The target is an N-acetyltransferase domain-containing protein from Nocardiaceae. Its binding site spans helices and nearby loops, where a patch of nonpolar side chains and glycines lies among charged and polar residues.

Target sequence: MIEIRNATPDEYEAVSDLTVIAYVGGGHVEAHDPYTNRLRDTAERADKAEVRVAVMEGRVVGSVTIAEPASPYADVAQPGELEFRMLAVSPDARGSGVGSALVRHVLDTAYDRGDRAVVMSTQPDMEDARRIYDRNGFVPVPERNWAPVPGVELTVLVRELV

Starting design, a 90-residue minibinder: GKLDVTLSFSEDNPDEALEKIVEQLKKKGDVEVVENPYGIKSATIEVDDLKLSVLPSGNRILFILKKGKEVLVYRKNISDPSPVRILGFN

Here is the predicted structure of the unmutated complex.
């Protein structure tokens, strides 16, 4: 059974480690990449956005950050959209449905708030995560693609809620 | 593949711990140490098809071992004198 809820402050270290492990272990960022500092800054993220944990058998095994358009953690969300980022699943819990459960939770959250869509930005080489997004009805919107730094273009995916 | 290394350290700060780790890893191969713009140092070593990333996180060191898509993780508090043994994949 996967429980999804807000992270508590005593869980922030676990979320930080889990997020860095998922991104470095998944080969999406190098250990020396400055983005690892953003990934581990859970307290700041929980203060400015909404950090969810996925819990199995009393253990934090996944996390996602939800950002409304006004949040500094929303890079692309427009009014009426909800954004998520930093979806991470512990390597030893991969294949247990944790990533899909977190994405579905984001969709349910947006639906309950009356949002018209959920949006996110992803790197092109995140194939395993891309399967989760595809399964949940996310589609690329190339005209919204953007580059946080020169040479790095992110693909924007959108899931309309109608 | 295998990376059979036993790492011993007990330090007060992550940079000192990383220095001790790097000294021990150099026996296995070339170790790349990089400081990021936030002043955080990390180390990587590649042996055959294995890549070990060594990253401080608070008062812990994360050891992330990759072989293709397979990942093993080891954690050790910087002040814990117990050695950590990184074996690799079966």
């Amino acid at each position: 059974m996967i429980e999804i809820r807000n992270a508590t402050p005593d869980e922030y270290e676990a979320v930080s480690d889990l997020t860095v492990i998922a991104y470095v272990g998944g080969g999406h960022v190098e250990a020396h990449d400055p983005y690892t500092n953003r990934l581990r800054d859970t307290a700041e993220r929980a203060d400015k956005a909404e950090v969810r944990v996925a819990v199995m058998e009393g253990r934090v095994v996944g996390s996602v950050t939800i950002a409304e358009p006004a949040s500094p953690y929303a890079d692309v969300a427009q009014p009426g959209e909800l954004e998520f980022r930093m979806l991470a699943v512990s390597p030893d819990a991969r294949g247990s449905g944790v990533g899909s459960a977190l994405v579905r939770h984001v969709l349910d959250t947006a639906y309950d708030r009356g949002d018209r869509a959920v949006v996110m930005s992803t790197q092109p080489d995140m194939e395993d995560a891309r399967r989760i997004y595809d399964r949940n009805g996310f589609v690329p919107v190339p005209e919204r693609n953007w580059a946080p730094v020169p040479g790095v273009e992110l693909t924007v995916l959108v899931r309309e809620l109608v | 593949g295998k990376l059979d290394v036993t790492l011993s350290f007990s330090e007060d700060n992550p940079d000192e711990a990383l220095e001790k780790i790097v000294e021990q890893l150099k026996k296995k191969g070339d170790v790349e140490v990089v400081e990021n713009p936030y002043g955080i140092k990390s180390a990587t070593i590649e042996v055959d098809d294995l890549k070990l990333s060594v990253l401080p996180s608070g008062n812990r060191i994360l050891f992330i071992l990759k072989k293709g898509k397979e990942v093993l993780v080891y954690r050790k508090n910087i002040s814990d004198p117990s050695p950590v043994r990184i074996l690799g994949f079966n």

Every structure and binding outcome here is computed rather than measured.

The binder meets the site mainly with its strands. Each mutant is compared with the incumbent, the best design so far, and a substitution is carried forward only if it improves on that design.

Problem: Is Ser57Val, on binder strand 4, affinity-enhancing, affinity-reducing or neutral?

Solution: It is predicted to be strongly affinity-enhancing. Serine hydrogen-bonds to target Asp17; valine gives up that bond and packs against target Val20 and Arg40. Elsewhere, binder Ile40, Arg60 and Leu62 gain packing against target Arg40, Asp17 and Val20, respectively. Valine is nonpolar and well suited to a strand, and the closer fit probably outweighs a hydrogen bond for which water competes. This mutant becomes the incumbent.

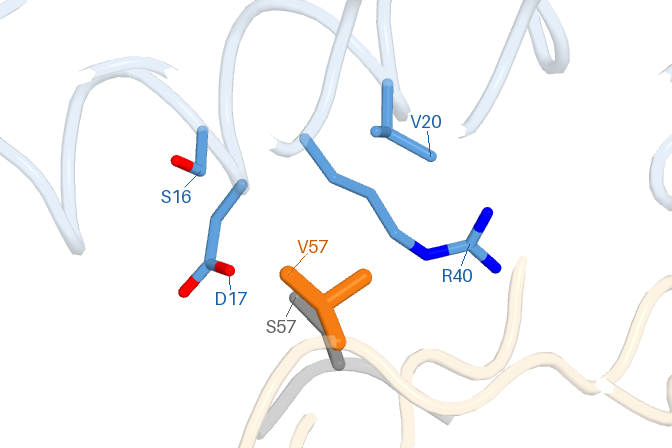
Ser57Val, with the old side chain gray, the new one orange, and target Ser16, Asp17, Val20 and Arg40 blue. Each close-up shows one of several predicted models, with close polar atoms joined by dashes; a bond that most other predictions lack is treated as absent in the text.

Problem: Would Val71Thr, on binder strand 6, disrupt binding?

Solution: Yes, predicted binding is badly disrupted. Valine rests against target Gly25 and Pro91, whereas threonine only grazes Gly25. Binder Ser42 also loses its contact with target Ala31. The two side chains have nearly the same shape, so the likely trouble is a hydroxyl replacing a methyl group against a nonpolar surface.

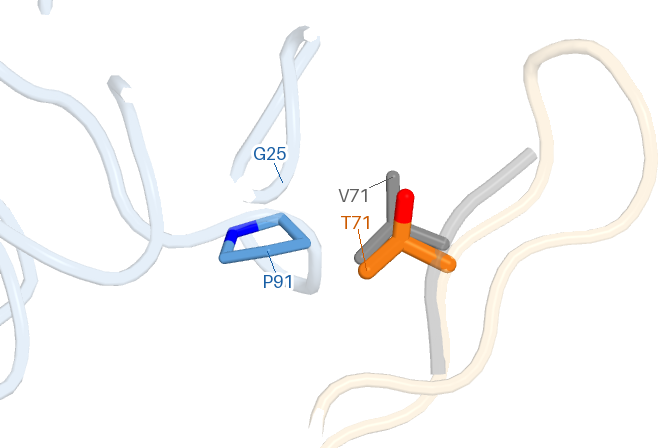
Val71Thr beside target Gly25 and Pro91.

Problem: Is the interaction likely to be reinforced by Val71Ala?

Solution: No, it is predicted to be severely undermined. Alanine keeps the contact with target Gly25 but falls short of Pro91. Packing also disappears between binder Ser42 and target Ala31, and between binder Ile64 and target Ile21. Together with threonine, this suggests that the position needs both nonpolar character and reach. Val71 stays.

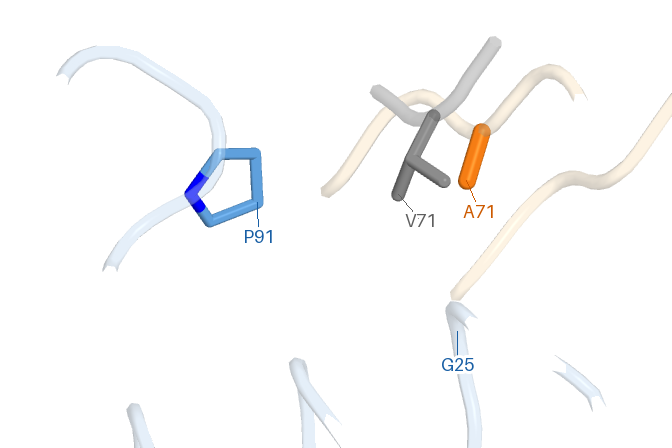
Val71Ala beside target Gly25 and Pro91.

Problem: Suppose we are deciding whether to order Gly88Ala, a substitution in a binder loop. Does it bind better or worse than the incumbent?

Solution: Worse; predicted binding drops. Neither residue makes a lasting contact with the target, although binder Lys66 loses its packing against target Gly25. Glycine allows backbone shapes that alanine disfavors, so the effect may be indirect, but contacts at this position do not explain it.

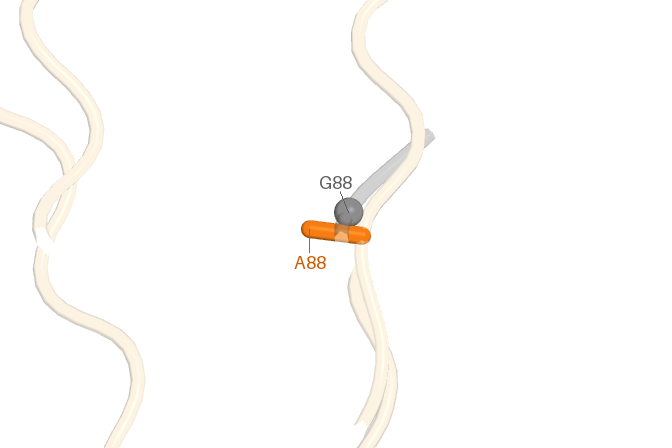
Gly88Ala, with no target residue near enough to be drawn.

Problem: What is the verdict on Ile64Lys, on binder strand 5?

Solution: Highly detrimental, by prediction. Isoleucine sits against target Ile21 and Val24, in the nonpolar patch. The mutant cannot be placed reliably on the target, so its contacts are unknown. A reasonable inference is that lysine would have to bury its charge with no partner to compensate.

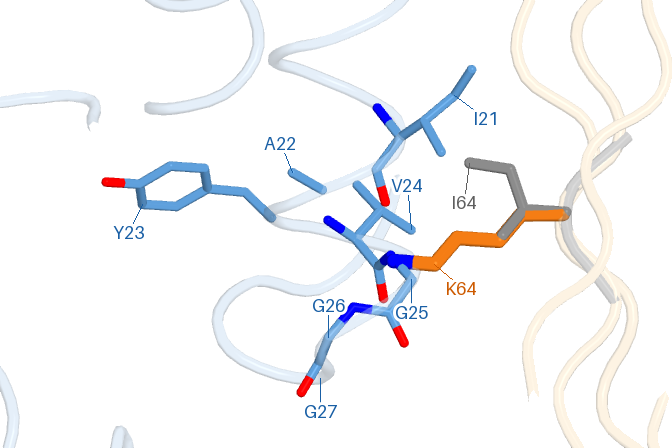
Ile64Lys laid onto the incumbent's pose, with target residues Ile21 through Gly27.

Problem: What does Leu62Thr, also on strand 5, do to the strength of the complex?

Solution: It greatly weakens the modelled complex. Leucine lies across target Asp17, Val20 and Ile21, while the threonine mutant yields no trustworthy binding arrangement. A shorter, more polar side chain presumably cannot cover the same surface.

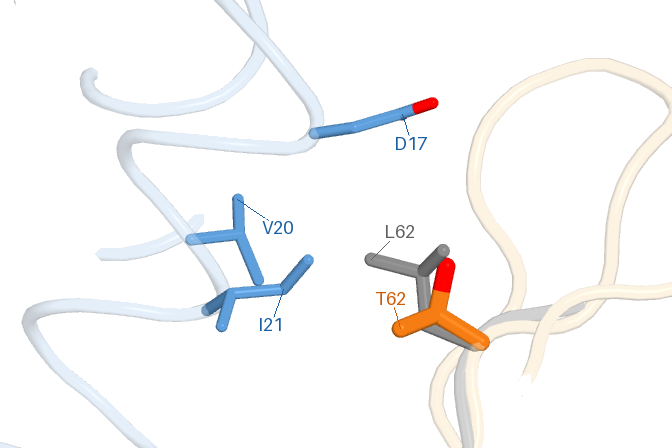
Leu62Thr superimposed on the incumbent's pose, with target Asp17, Val20 and Ile21.

Problem: Does Ile40Ala, on binder strand 3, enhance affinity, reduce it or leave it alone?

Solution: It enhances predicted affinity. Isoleucine packs against target Arg40, whereas alanine only brushes target Asn37 and Arg40, and binder Val57 loses its contact with target Val20. These losses do not explain the gain, though a smaller residue may leave the target's arginine more room. The mutant becomes the incumbent, carrying Ser57Val and Ile40Ala.

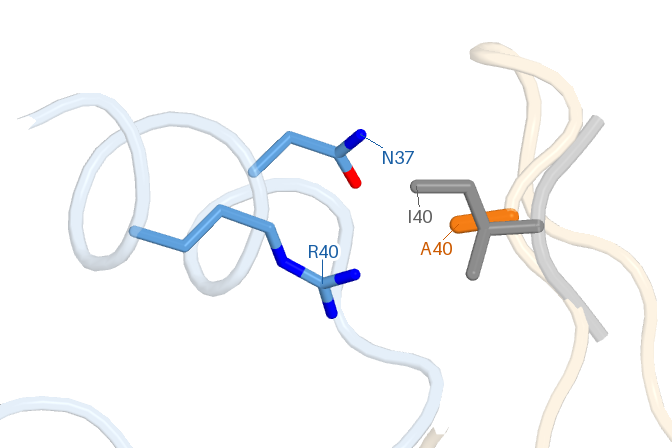
Ile40Ala near target Asn37 and Arg40.

Problem: Would Lys66Glu, on binder strand 5, disrupt binding?

Solution: Yes, a large disruption is predicted. Lysine lies against target Gly25 and hydrogen-bonds to its backbone. Glutamate keeps the packing but loses the bond. Gly25 is near the end of a helix, where exposed carbonyl oxygens probably favor a positive hydrogen-bond donor over a negative carboxylate.

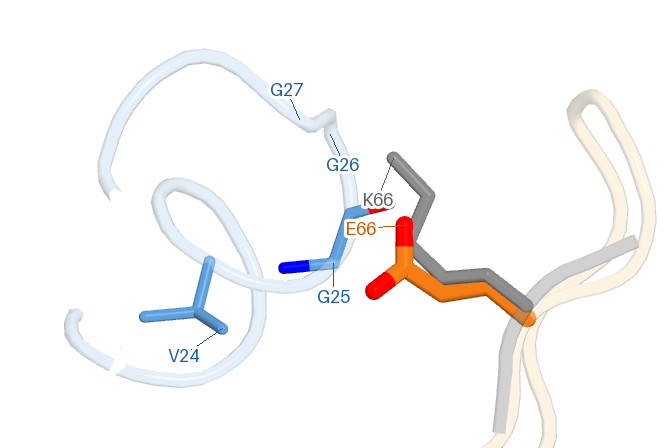
Lys66Glu with target Val24, Gly25, Gly26 and Gly27.

Problem: Is Tyr38Glu, in a binder loop, likely to reinforce the interaction?

Solution: No, the computed interaction is heavily undermined. Both residues pack against target Pro34 and Asn37, and binder Asn36 even gains contact with Pro34, so the contacts alone do not explain the drop. A flexible, charged side chain may be a poor replacement for an aromatic face against proline.

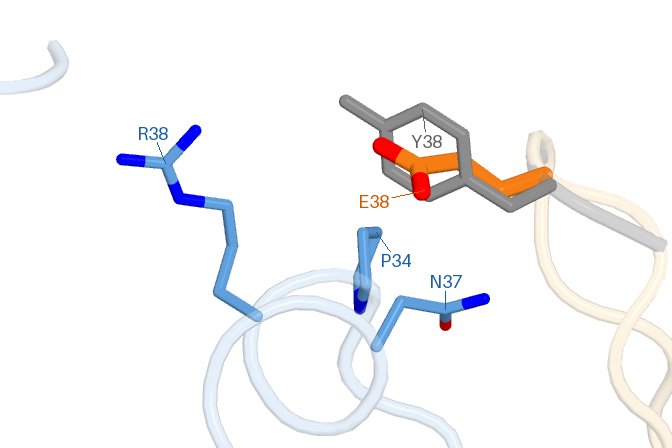
Tyr38Glu with target Pro34, Asn37 and Arg38.

Problem: If we order Tyr38Val, should we expect better or worse binding than the incumbent's?

Solution: Worse; binding is expected to drop. Valine touches target Asn37 but no longer Pro34, which binder Asn36 now contacts. Nonpolar character alone seems insufficient without the reach of the ring.

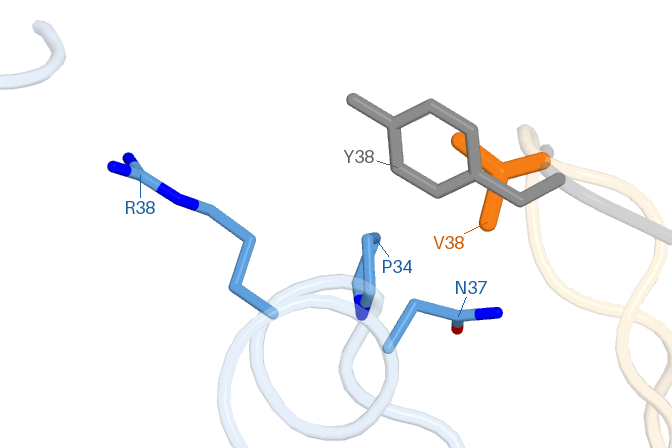
Tyr38Val with target Pro34, Asn37 and Arg38.

Problem: And the verdict on Tyr38Ser?

Solution: Very detrimental to predicted binding. Serine trades the packing against target Pro34 and Asn37 for a hydrogen bond to Asn37, while binder Asn36 loses its own bond to that residue. All three replacements remove the ring, and the polar ones fare worst, which points to a need for broad nonpolar surface. Tyr38 stays.

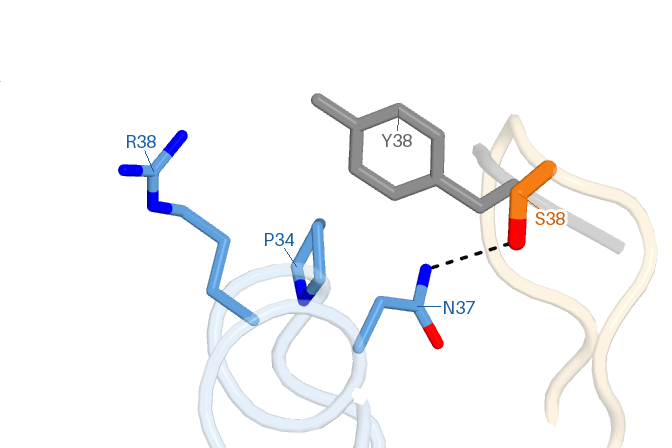
Tyr38Ser with target Pro34, Asn37 and Arg38.

Problem: What does Ile64Val, on binder strand 5, do to the strength of the complex?

Solution: It is predicted to weaken it sharply. Isoleucine reaches both target Ile21 and Val24, but valine, one carbon smaller, reaches only Val24. Read alongside the lysine mutant, this suggests that the side chain must be both nonpolar and long enough to span the patch.

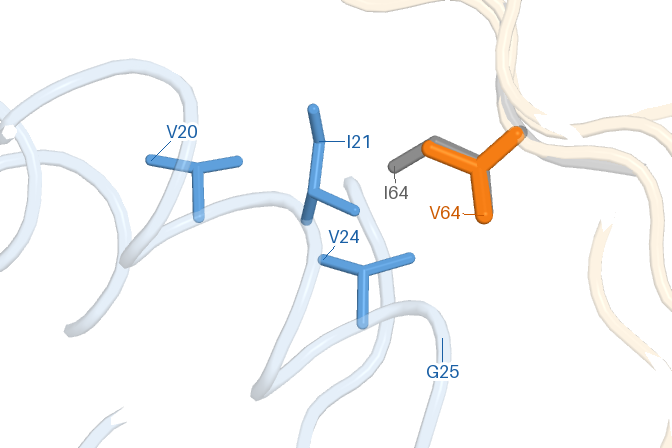
Ile64Val with target Val20, Ile21, Val24 and Gly25.

Problem: How should we classify the effect on affinity of Val34Tyr, on binder strand 2?

Solution: As affinity-enhancing, according to the prediction. Both residues pack against target His32, and binder Asn36 gains contact with target Pro34. Tyrosine plausibly offers the histidine ring a broader surface than valine can. The substitution joins Ser57Val and Ile40Ala in the new incumbent.

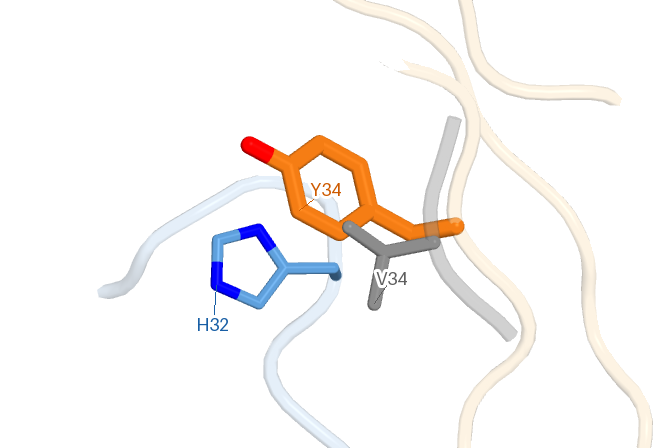
Val34Tyr beside target His32.

Problem: Would Asn36Gln, on the same strand, disrupt binding?

Solution: Yes, modelled binding is severely disrupted. Asparagine packs against target Pro34 and hydrogen-bonds to target Asn37. Glutamine keeps that bond and adds another to the backbone of target Ala31, but leaves Pro34. Binder Pro37 and Tyr38 also lose Pro34, and binder Ser42 loses Ala31. The longer side chain appears to gain its hydrogen bond by displacing its neighbors.

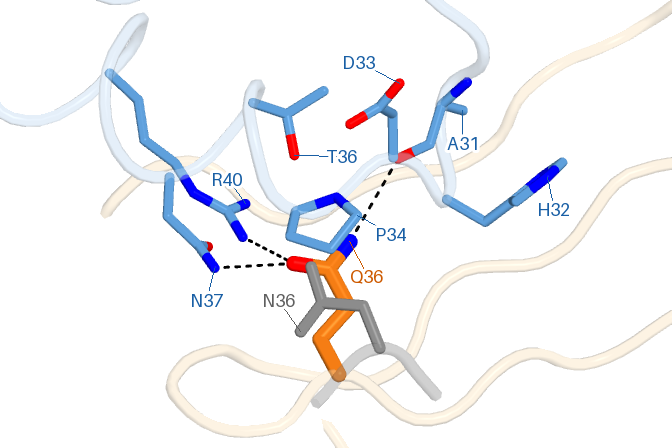
Asn36Gln among target residues including Ala31, Pro34 and Asn37.

Problem: Is the interaction likely to be reinforced by Leu55Tyr, on binder strand 4?

Solution: No, it is predicted to be greatly undermined. Leucine rests against target Ala31, and with tyrosine no dependable placement of the binder emerges. There is probably too little room here for a large, rigid ring and its hydroxyl.

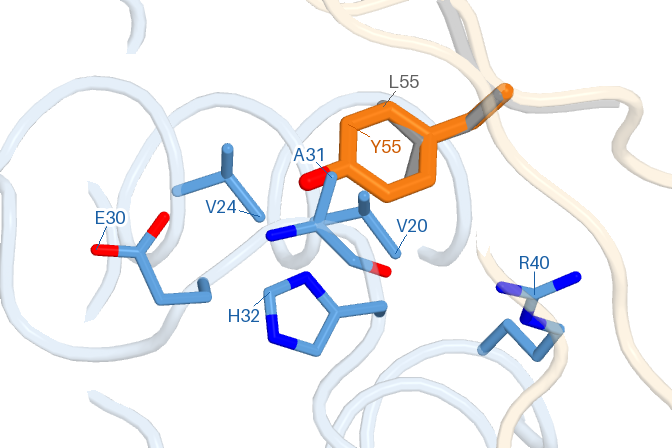
Leu55Tyr laid onto the incumbent's pose, with target Val20, Val24, Glu30, Ala31, His32 and Arg40.

Problem: Suppose we consider ordering Ser53Asn, also on strand 4. Does it bind better or worse than the incumbent?

Solution: Neither; predicted binding is about the same. Serine just skims target Val24 and Ala31, while asparagine packs against both. The extra contact may be offset by the cost of drawing a polar amide out of water. The incumbent keeps Ser53.

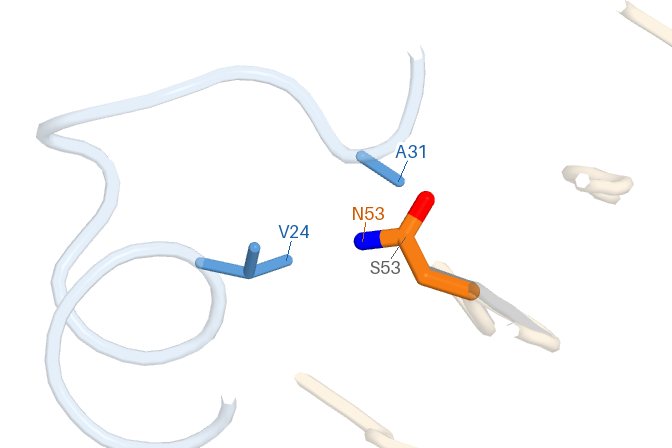
Ser53Asn with target Val24 and Ala31.

Problem: What is the verdict on Arg60Asn, on binder strand 5?

Solution: Strongly detrimental in the prediction. Arginine packs against target Glu13 and Asp17 and forms salt bridges with them, whereas asparagine only hydrogen-bonds to Glu13. Nearby, binder Val57 shifts from target Arg40 to Ser16, binder Leu55 gains contact with target Val20, and binder Arg75 gains a salt bridge to Glu13. These adjustments apparently cannot replace a long, positive side chain beside the acidic pair.

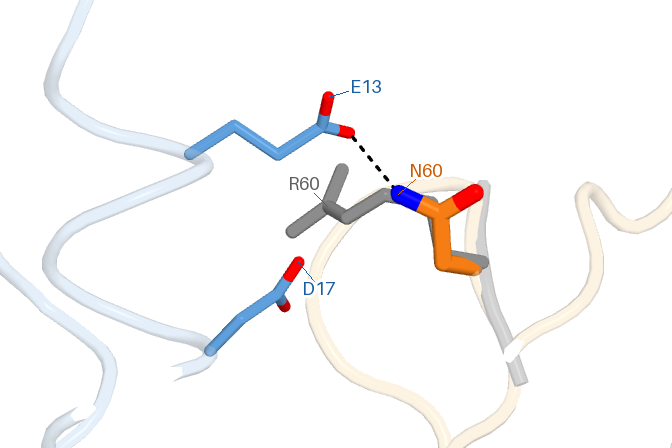
Arg60Asn with target Glu13 and Asp17.

The best design overall carries Val34Tyr, Ile40Ala and Ser57Val. It is predicted to bind far better than the start, and its interface is modelled with confidence.

Final sequence: GKLDVTLSFSEDNPDEALEKIVEQLKKKGDVEVYENPYGAKSATIEVDDLKLSVLPVGNRILFILKKGKEVLVYRKNISDPSPVRILGFN

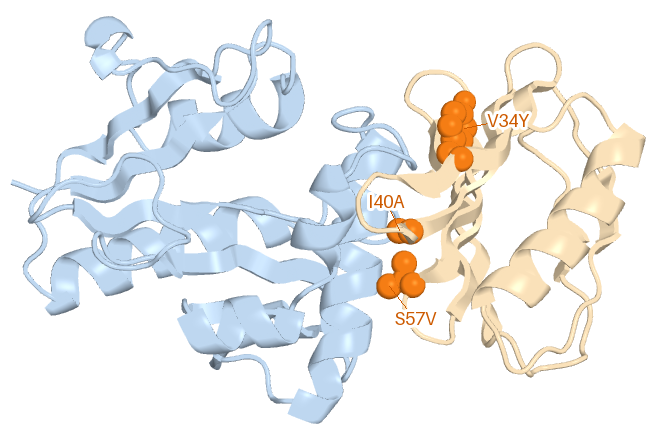
The whole final complex, with the target pale blue, the binder pale orange, and the substituted side chains Tyr34, Ala40 and Val57 as orange spheres.

What, then, does this target want from a binder? At the center, the predictions favor nonpolar side chains of closely matched size: binder Leu62 and Ile64 over target Val20, Ile21 and Val24, binder Val71 against target Gly25 and Pro91, and binder Leu55 against target Ala31. Near target Arg40, they prefer valine to serine at binder position 57, and alanine to isoleucine at binder position 40.

Around that center, they favor aromatic rings, with binder Tyr34 on target His32 and binder Tyr38 on target Pro34, and the short amide of binder Asn36 bonded to target Asn37. They also favor positive side chains, with binder Arg60 at target Glu13 and Asp17, and binder Lys66 at the backbone of target Gly25.

The predictions argue against shortening binder positions 62, 64 and 71 or making them polar, removing the positive charge at 60 or 66, giving up the ring at 38, and adding bulk at 36, 55 or 88. An added contact or hydrogen bond does not by itself improve predicted binding, so each should be weighed against the packing it may disturb.